Interviewer: The target is an FAD-binding FR-type domain-containing protein from Myxococcia: MSSGPLNAQLTSVSPVSGDVSDLRFAMVSPPRLAFEPGQFVTLAVGTDAAGQPIRRSYSLANLTRRGDELRLLIKLLPDGAASDFFGHLAPGAEVYLTGPHGFFTLDAAHAGDVVFAVTGTGLAPVLPMLDELADRPRTGRRLLFWGLRSEADIFIREELEALCARAGAELRLHLSQPGPAWPGGGGRIVQPVLQALPTLEAPTFYMVGNGAMIRELKQSLIDLGVNRKKQIRTEAFFD

The starting nanobody, numbered sequentially, is: QVQLQESGGGLVQPGGSLRLSCAASGTTSGGPYMGWYRQAPGKERELVASINLLGDDRYAESVEGRFTISRDNVKNTLYLQMNSLKPEDTAMYYCRDEVTESWGQGTQVTVSS

The predicted pose of the binder on its target:
């Protein structure tokens, strides 16, 4: 695993939901970041009372072929260090980060089906993973379960649908608190994934997001005979 | 700043076992990614094993099946269980917080008949 200091310049901030923003950065040094889909970068976004850096890690949402422009999908909570840091940045500001980090990455090859089970901004690392899968021979079905609270929390839906179409991936969007007119899936994504399991062949699972969801789904899959080491990959939110 | 302290190294005969520990301090929680590295005399430091916050782990091919990385997130402690040790495992072993890129001082493991 290789990492090093990175310098990038903010080029845009675009709200994509009530609390998620799409931030784009032009790489300065190096001029292009090499990374594997699923890896993340880390920024110092402030200093705590003891004088120590407050660090936040964000999965890279840009495609690997676009390593000249970093993309972060960031949930900005009120009165948080990250909200303060990013709220005071204007386009043109330079930031320093480290990375790429992590080994939550797409396997080099798959025996069969590929399943993504993600919540919230856990979608971020799946974007470059889907782009890479689009260029690979199919070994089976490709499913993306995306759990959110309500319709207002959905972001980048048209972009995601286009990417899923290119990757031959089936998007299953589930809302735990949908409005009455919602035509899609309700509830949390754990049960839908388990209900799909009997129809899957040699699946590999990639799980990103809420830790409780991941622990529950992982244990349920293991109880049903899924091999943890060979078939399950997990990443939790770092905040 | 994360501070890391390894312990548990020593002299062991081939086929024996050791368990290394790495205590982490200086953050409100253990780091999201932790790793064990080793450096034999005259060689570059190499990754031995790594583990994320949720317990997913990876191993160098040379130690797969013999070594187990684990972590106790309550105690902020990282472990490396080393079984079926070989003379080739002789090295200084270091723990690392992969995100802050902080290193411990190392603990010597010597496998000798």
């Amino acid at each position: 695993m290789s990492s090093g200091p990175l310098n990038a310049q903010l080029t845009s901030v675009s709200p994509v939901s009530g609390d998620v923003s799409d931030l784009r950065f032009a790489m300065v040094s190096p001029p292009r970041l090499a990374f594997e889909p699923g890896q993340f970068v880390t920024l110092a976004v402030g200093t705590d009372a003891a004088g120590q850096p407050i660090r936040r890690s964000y999965s890279l949402a840009n495609l690997t072929r676009r390593g000249d422009e970093l993309r972060l999908l960031i949930k900005l909570l009120p009165d948080g260090a990250a909200s303060d840091f990013f709220g005071h940045l204007a386009p043109g500001a330079e930031v320093y980060l480290t990375g790429p980090h992590g080994f939550f990455t797409l396997d080099a090859a798959h025996a069969g089906d590929v399943v993504f089970a993600v919540t919230g901004t856990g979608l971020a690392p799946v974007l470059p993973m889907l782009d890479e899968l689009a260029d690979r021979p199919r070994t089976g079905r490709r499913l993306l379960f995306w759990g959110l609270r309500s319709e207002a929390d959905i972001f980048i839906r048209e972009e995601l649908e286009a990417l899923c179409a290119r990757a031959g991936a089936e998007l299953r969007l589930h809302l735990s608190q949908p409005g009455p007119a919602w035509p899609g899936g309700g509830g949390r994504i754990v049960q839908p994934v388990l209900q799909a399991l009997p129809t899957l062949e040699a699946p590999t699972f990639y799980m990103v997001g809420n830790g409780a969801m991941i622990r529950e789904l992982k244990q349920s899959l293991i109880d049903l005979g899924v091999n943890r080491k060979k078939q399950i990959r997990t990443e939790a939110f770092f905040d | 700043q994360v501070q890391l302290q390894e312990s548990g190294g020593g002299l062991v005969q081939p086929g024996g076992s050791l368990r290394l520990s790495c205590a982490a301090s200086g953050t409100t929680s253990g780091g999201p990614y932790m790793g064990w590295y080793r450096q034999a005399p005259g060689k570059e430091r190499e990754l031995v094993a790594s583990i994320n916050l949720l317990g997913d782990d990876r191993y160098a091919e040379s130690v797969e099946g013999r070594f187990t990385i684990s972590r106790d997130n309550v105690k902020n402690t990282l472990y490396l269980q080393m079984n079926s040790l070989k003379p080739e495992d002789t090295a200084m072993y270091y723990c690392r917080d992969e995100v802050t890129e902080s290193w411990g001082q190392g603990t010597q493991v010597t496998v000798s008949s």

Designer: Every structure and binding outcome here is computed, with no experiment behind it.

Interviewer: Does methionine in place of the binder's Leu54, in CDR2, improve binding, or is it a liability?

Designer: It improves predicted binding and becomes the current lead. Methionine keeps leucine's packing against target Ile214, Thr234 and Ala236, and trades Glu235 for Arg215. Its flexible chain may fit better along that helix. Binder Gly55 gains a backbone hydrogen bond to target Arg228, although Asp56 loses its salt bridge to target Lys218.

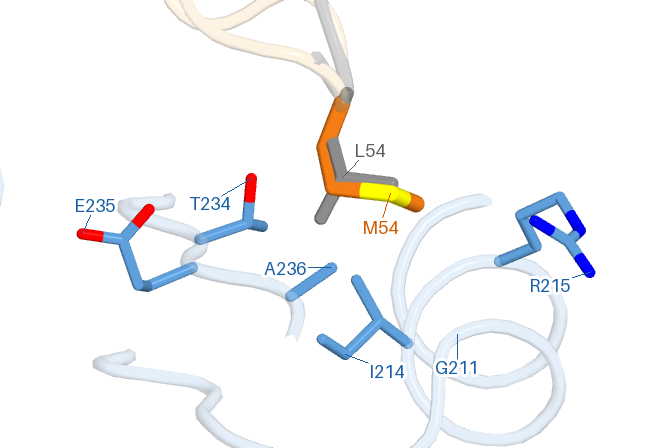
Methionine replacing Leu54 near target Ile214, Arg215 and Thr234, with the old side chain gray, the new orange and the target blue. In every panel, a dashed line is a polar contact in that particular model; the discussion ignores those that don't recur across predictions.

Interviewer: With leucine in place of both Pro32 in CDR1 and Thr100 in CDR3, is it a stronger binder?

Designer: Yes, it is predicted to be stronger, and both mutations carry forward. The old residues packed against target Phe238 and Arg55 respectively, which the leucines only graze. Binder Val99 gains packing with target His101, but neither mutation can be credited alone.

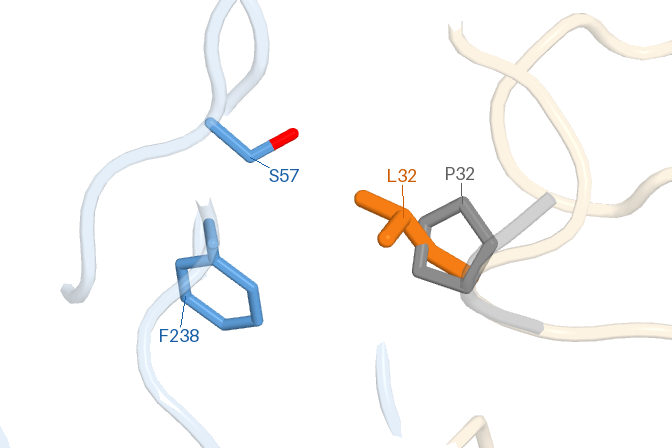
Leucine replacing Pro32, with target Ser57 and Phe238.

Interviewer: What do leucine in place of Asp56 and asparagine in place of Asp57 do to the interaction?

Designer: They loosen it drastically in the prediction, leaving no reliable pose. These CDR2 aspartates formed salt bridges, both with target Arg228 and Asp57 also with Lys229. Removing both charges probably leaves that basic patch without partners.

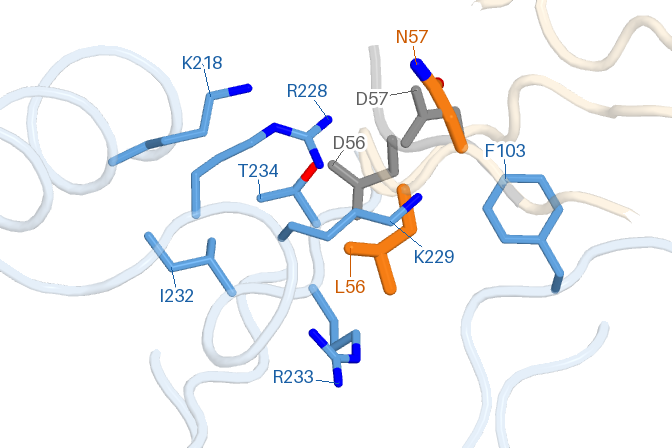
Leucine and asparagine replacing Asp56 and Asp57, overlaid on the earlier pose near target Arg228, Lys229 and Thr234.

Interviewer: Characterise the effect of glycine in place of Ser29, in CDR1.

Designer: Neutral: predicted binding is essentially unaltered, and the current lead stays. Serine only brushed target Arg55, so glycine's lack of a lasting contact seems to cost little.

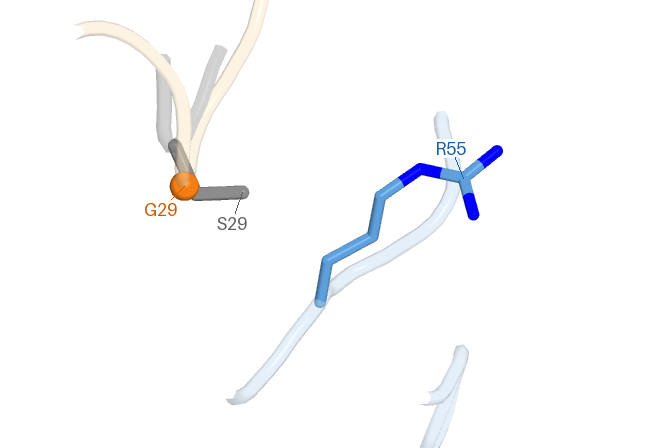
Glycine replacing Ser29, with target Arg55.

Interviewer: Do phenylalanine in place of Met54 and threonine in place of Leu100 help or hurt?

Designer: The pair is a large predicted liability. Phenylalanine adds contacts with target Gly211, Arg215 and Glu235, and threonine packs against target Arg55 again. However, binder Val99 loses target His101, and Asp56 loses target Arg233 while regaining Lys218. The rigid ring may shift the fit, but this step cannot separate the mutations.

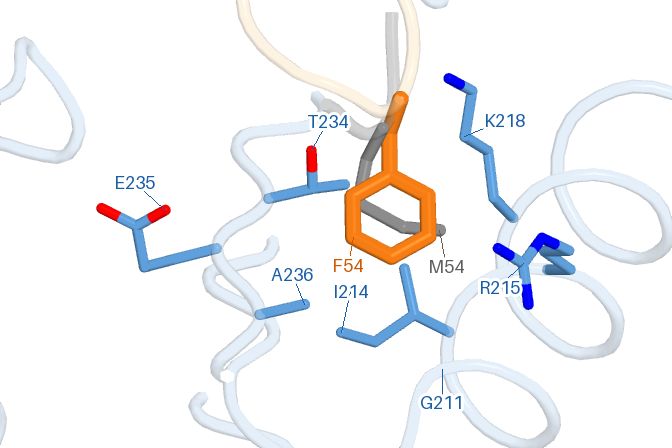
Phenylalanine replacing Met54, with target Gly211, Ile214, Arg215 and Glu235.

Interviewer: Is the variant with methionine in place of Tyr33 and histidine in place of Glu101 stronger?

Designer: No, it is predicted to be far weaker, with no dependable placement. Tyr33, in CDR1, packed against target Phe40, Gly102 and Phe103 and hydrogen-bonded to Glu235. Methionine has neither ring nor hydroxyl. Binder Glu101, in CDR3, made only faint contacts, but may share the blame.

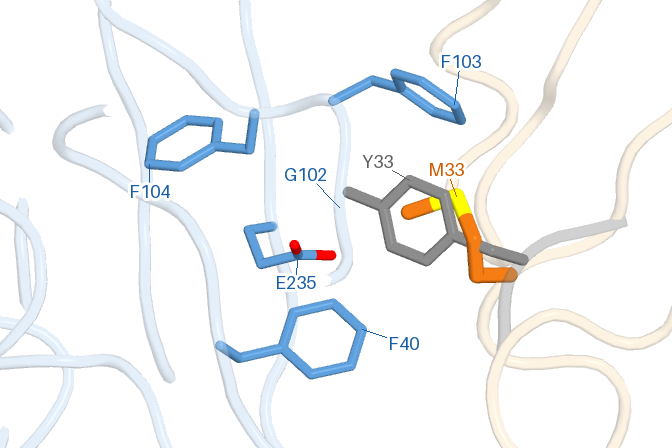
Methionine replacing Tyr33, with target Phe40, Phe103 and Glu235.

Interviewer: Say what tryptophan in place of Arg58, in CDR2, does to the interaction.

Designer: The modelled interaction loosens greatly. Both residues pack against target Phe103, and binder Val99 loses target His101. The bulky ring may nudge the binder aside, though the contacts hardly explain so large a drop.

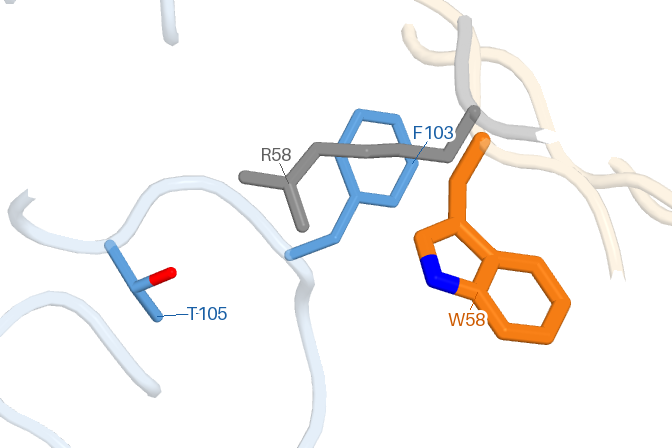
Tryptophan replacing Arg58, with target Phe103 and Thr105.

Interviewer: How do alanine in place of Ser29 and phenylalanine in place of Leu100 affect binding?

Designer: Unfavourably: predicted binding suffers badly. Alanine loses serine's light touch on target Arg55, while phenylalanine packs against it more than leucine did. Despite gains elsewhere, binder Met54 and Gly55 lose their backbone hydrogen bonds, and Asp56 leaves target Phe103. I suspect the ring shifts the binder, since position 29 tolerated glycine.

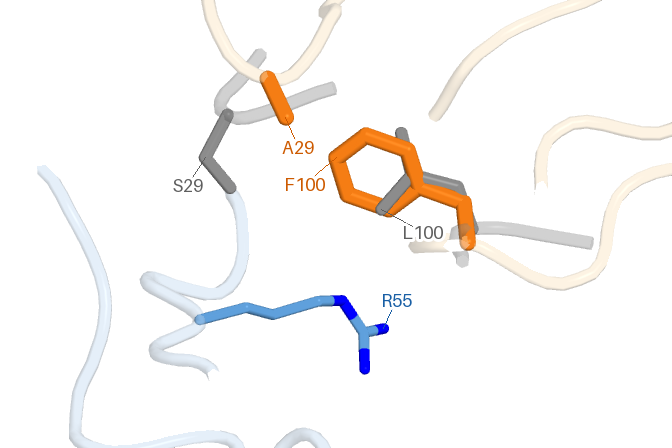
Phenylalanine replacing Leu100 and alanine replacing Ser29, with target Arg55.

Interviewer: Is arginine in place of Ile51, in CDR2, an improvement or a liability?

Designer: A severe predicted liability, with no trustworthy pose. Isoleucine scarcely reached target Phe103. This position usually faces a nanobody's core, so a charge there may disturb the loop.

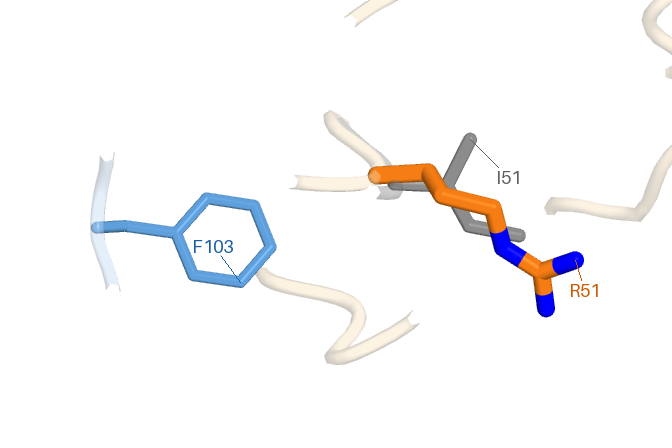
Arginine replacing Ile51, overlaid on the earlier pose beside target Phe103.

Interviewer: Do serine in place of Thr28, in CDR1, and phenylalanine in place of Met54 make a stronger binder?

Designer: No, a much weaker one is predicted. Neither residue at 28 keeps a target contact. Phenylalanine again adds target Arg215 and Glu235, and binder Val99 again loses target His101. The repetition points to the ring, though it never appears alone.

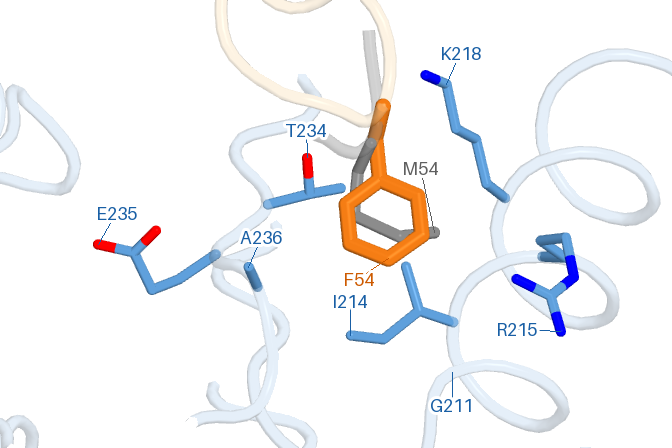
Phenylalanine replacing Met54, with target Ile214, Arg215 and Ala236.

Interviewer: What does asparagine in place of Asp56 do to the interaction?

Designer: It loosens it sharply in the model, and no credible pose emerges. Aspartate hydrogen-bonded to the side chain and backbone of target Thr234 and paired with Arg228. Asparagine is similar in size but neutral, so the carboxylate itself appears to matter.

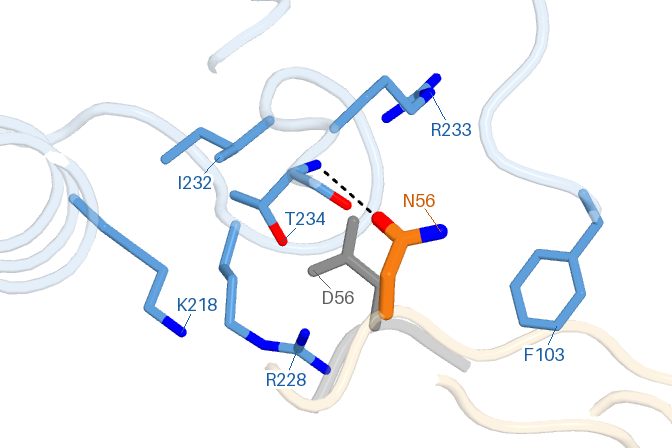
Asparagine replacing Asp56, with target Lys218, Arg228 and Thr234.

Interviewer: Characterise the effect of glutamine in place of Ser29.

Designer: Neutral: computed binding is about the same, so the current lead remains. Reaching further than serine, glutamine packs against target Ile54 and hydrogen-bonds to the backbone of Arg55. These contacts apparently add little.

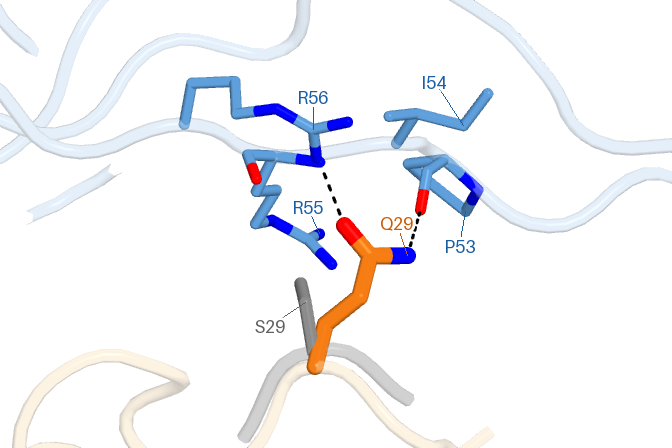
Glutamine replacing Ser29, with target Ile54 and Arg55.

Interviewer: Does serine in place of Glu101 improve binding, or is it a liability?

Designer: It is a major predicted liability. Glutamate only skimmed target Ser3, Gly4 and His101, and serine skims just His101. Yet binder Met54 and Gly55 lose their backbone hydrogen bonds, and Asp56 leaves target Phe103. Other contacts form, suggesting a shifted pose that the local change doesn't explain.

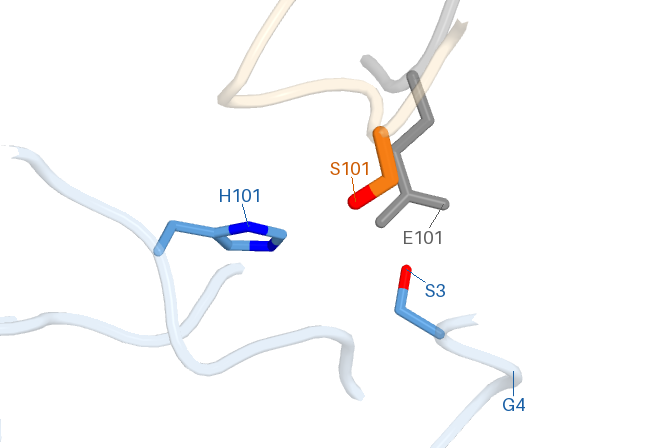
Serine replacing Glu101, with target Ser3, Gly4 and His101.

Interviewer: With glycine in place of Ser29 and leucine in place of Gly30, is it a stronger binder?

Designer: Yes, it is predicted to be stronger, and it becomes the current lead. Serine's faint contact with target Arg55 goes, and neither new residue holds on to the target. Instead, binder Leu32 gains packing against target Phe40 and Phe237, and Leu53 against Phe237. Glycine alone was neutral, so the leucine, alone or with it, may reshape CDR1.

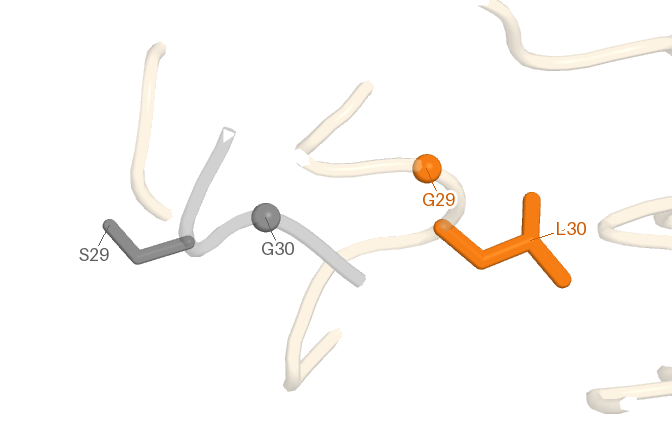
Glycine and leucine replacing Ser29 and Gly30, with the old binder overlaid on the new pose and no target residue near enough to draw.

Interviewer: Which design is best overall?

Designer: That one, carrying Gly29, Leu30, Leu32, Met54 and Leu100. It has a confidently modelled interface and far better predicted binding than the start: QVQLQESGGGLVQPGGSLRLSCAASGTTGLGLYMGWYRQAPGKERELVASINLMGDDRYAESVEGRFTISRDNVKNTLYLQMNSLKPEDTAMYYCRDEVLESWGQGTQVTVSS

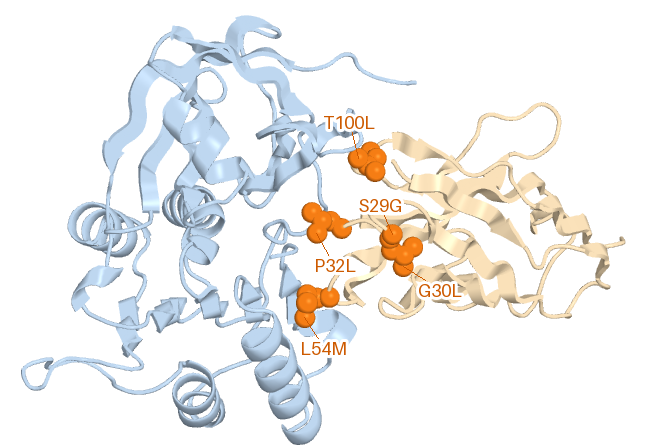
The final complex, target pale blue and binder pale orange, with side chains that differ from the start as orange spheres.

Interviewer: What does this target want from a binder?

Designer: The predictions favour hydrophobic cover for its aromatic residues: binder Leu32 against target Phe40 and Phe237, Leu53 against Phe237 and Phe238, and Val99 against Phe40 and His101. Binder Tyr33 supplies a ring for target Phe103 and a hydroxyl for Glu235.

In CDR2, they favour flexible methionine at 54 against target Ile214 and Arg215, Asp56 bonding to target Thr234, and Asp57 pairing with target Arg228 and Lys229.

They favour keeping binder Ile51, Arg58 and Glu101 despite their modest contacts, while position 29 tolerates glycine or glutamine. Avoid neutralising Asp56, and be wary of new aromatic rings at 54, 58 or 100, since every variant carrying one is predicted to bind far worse.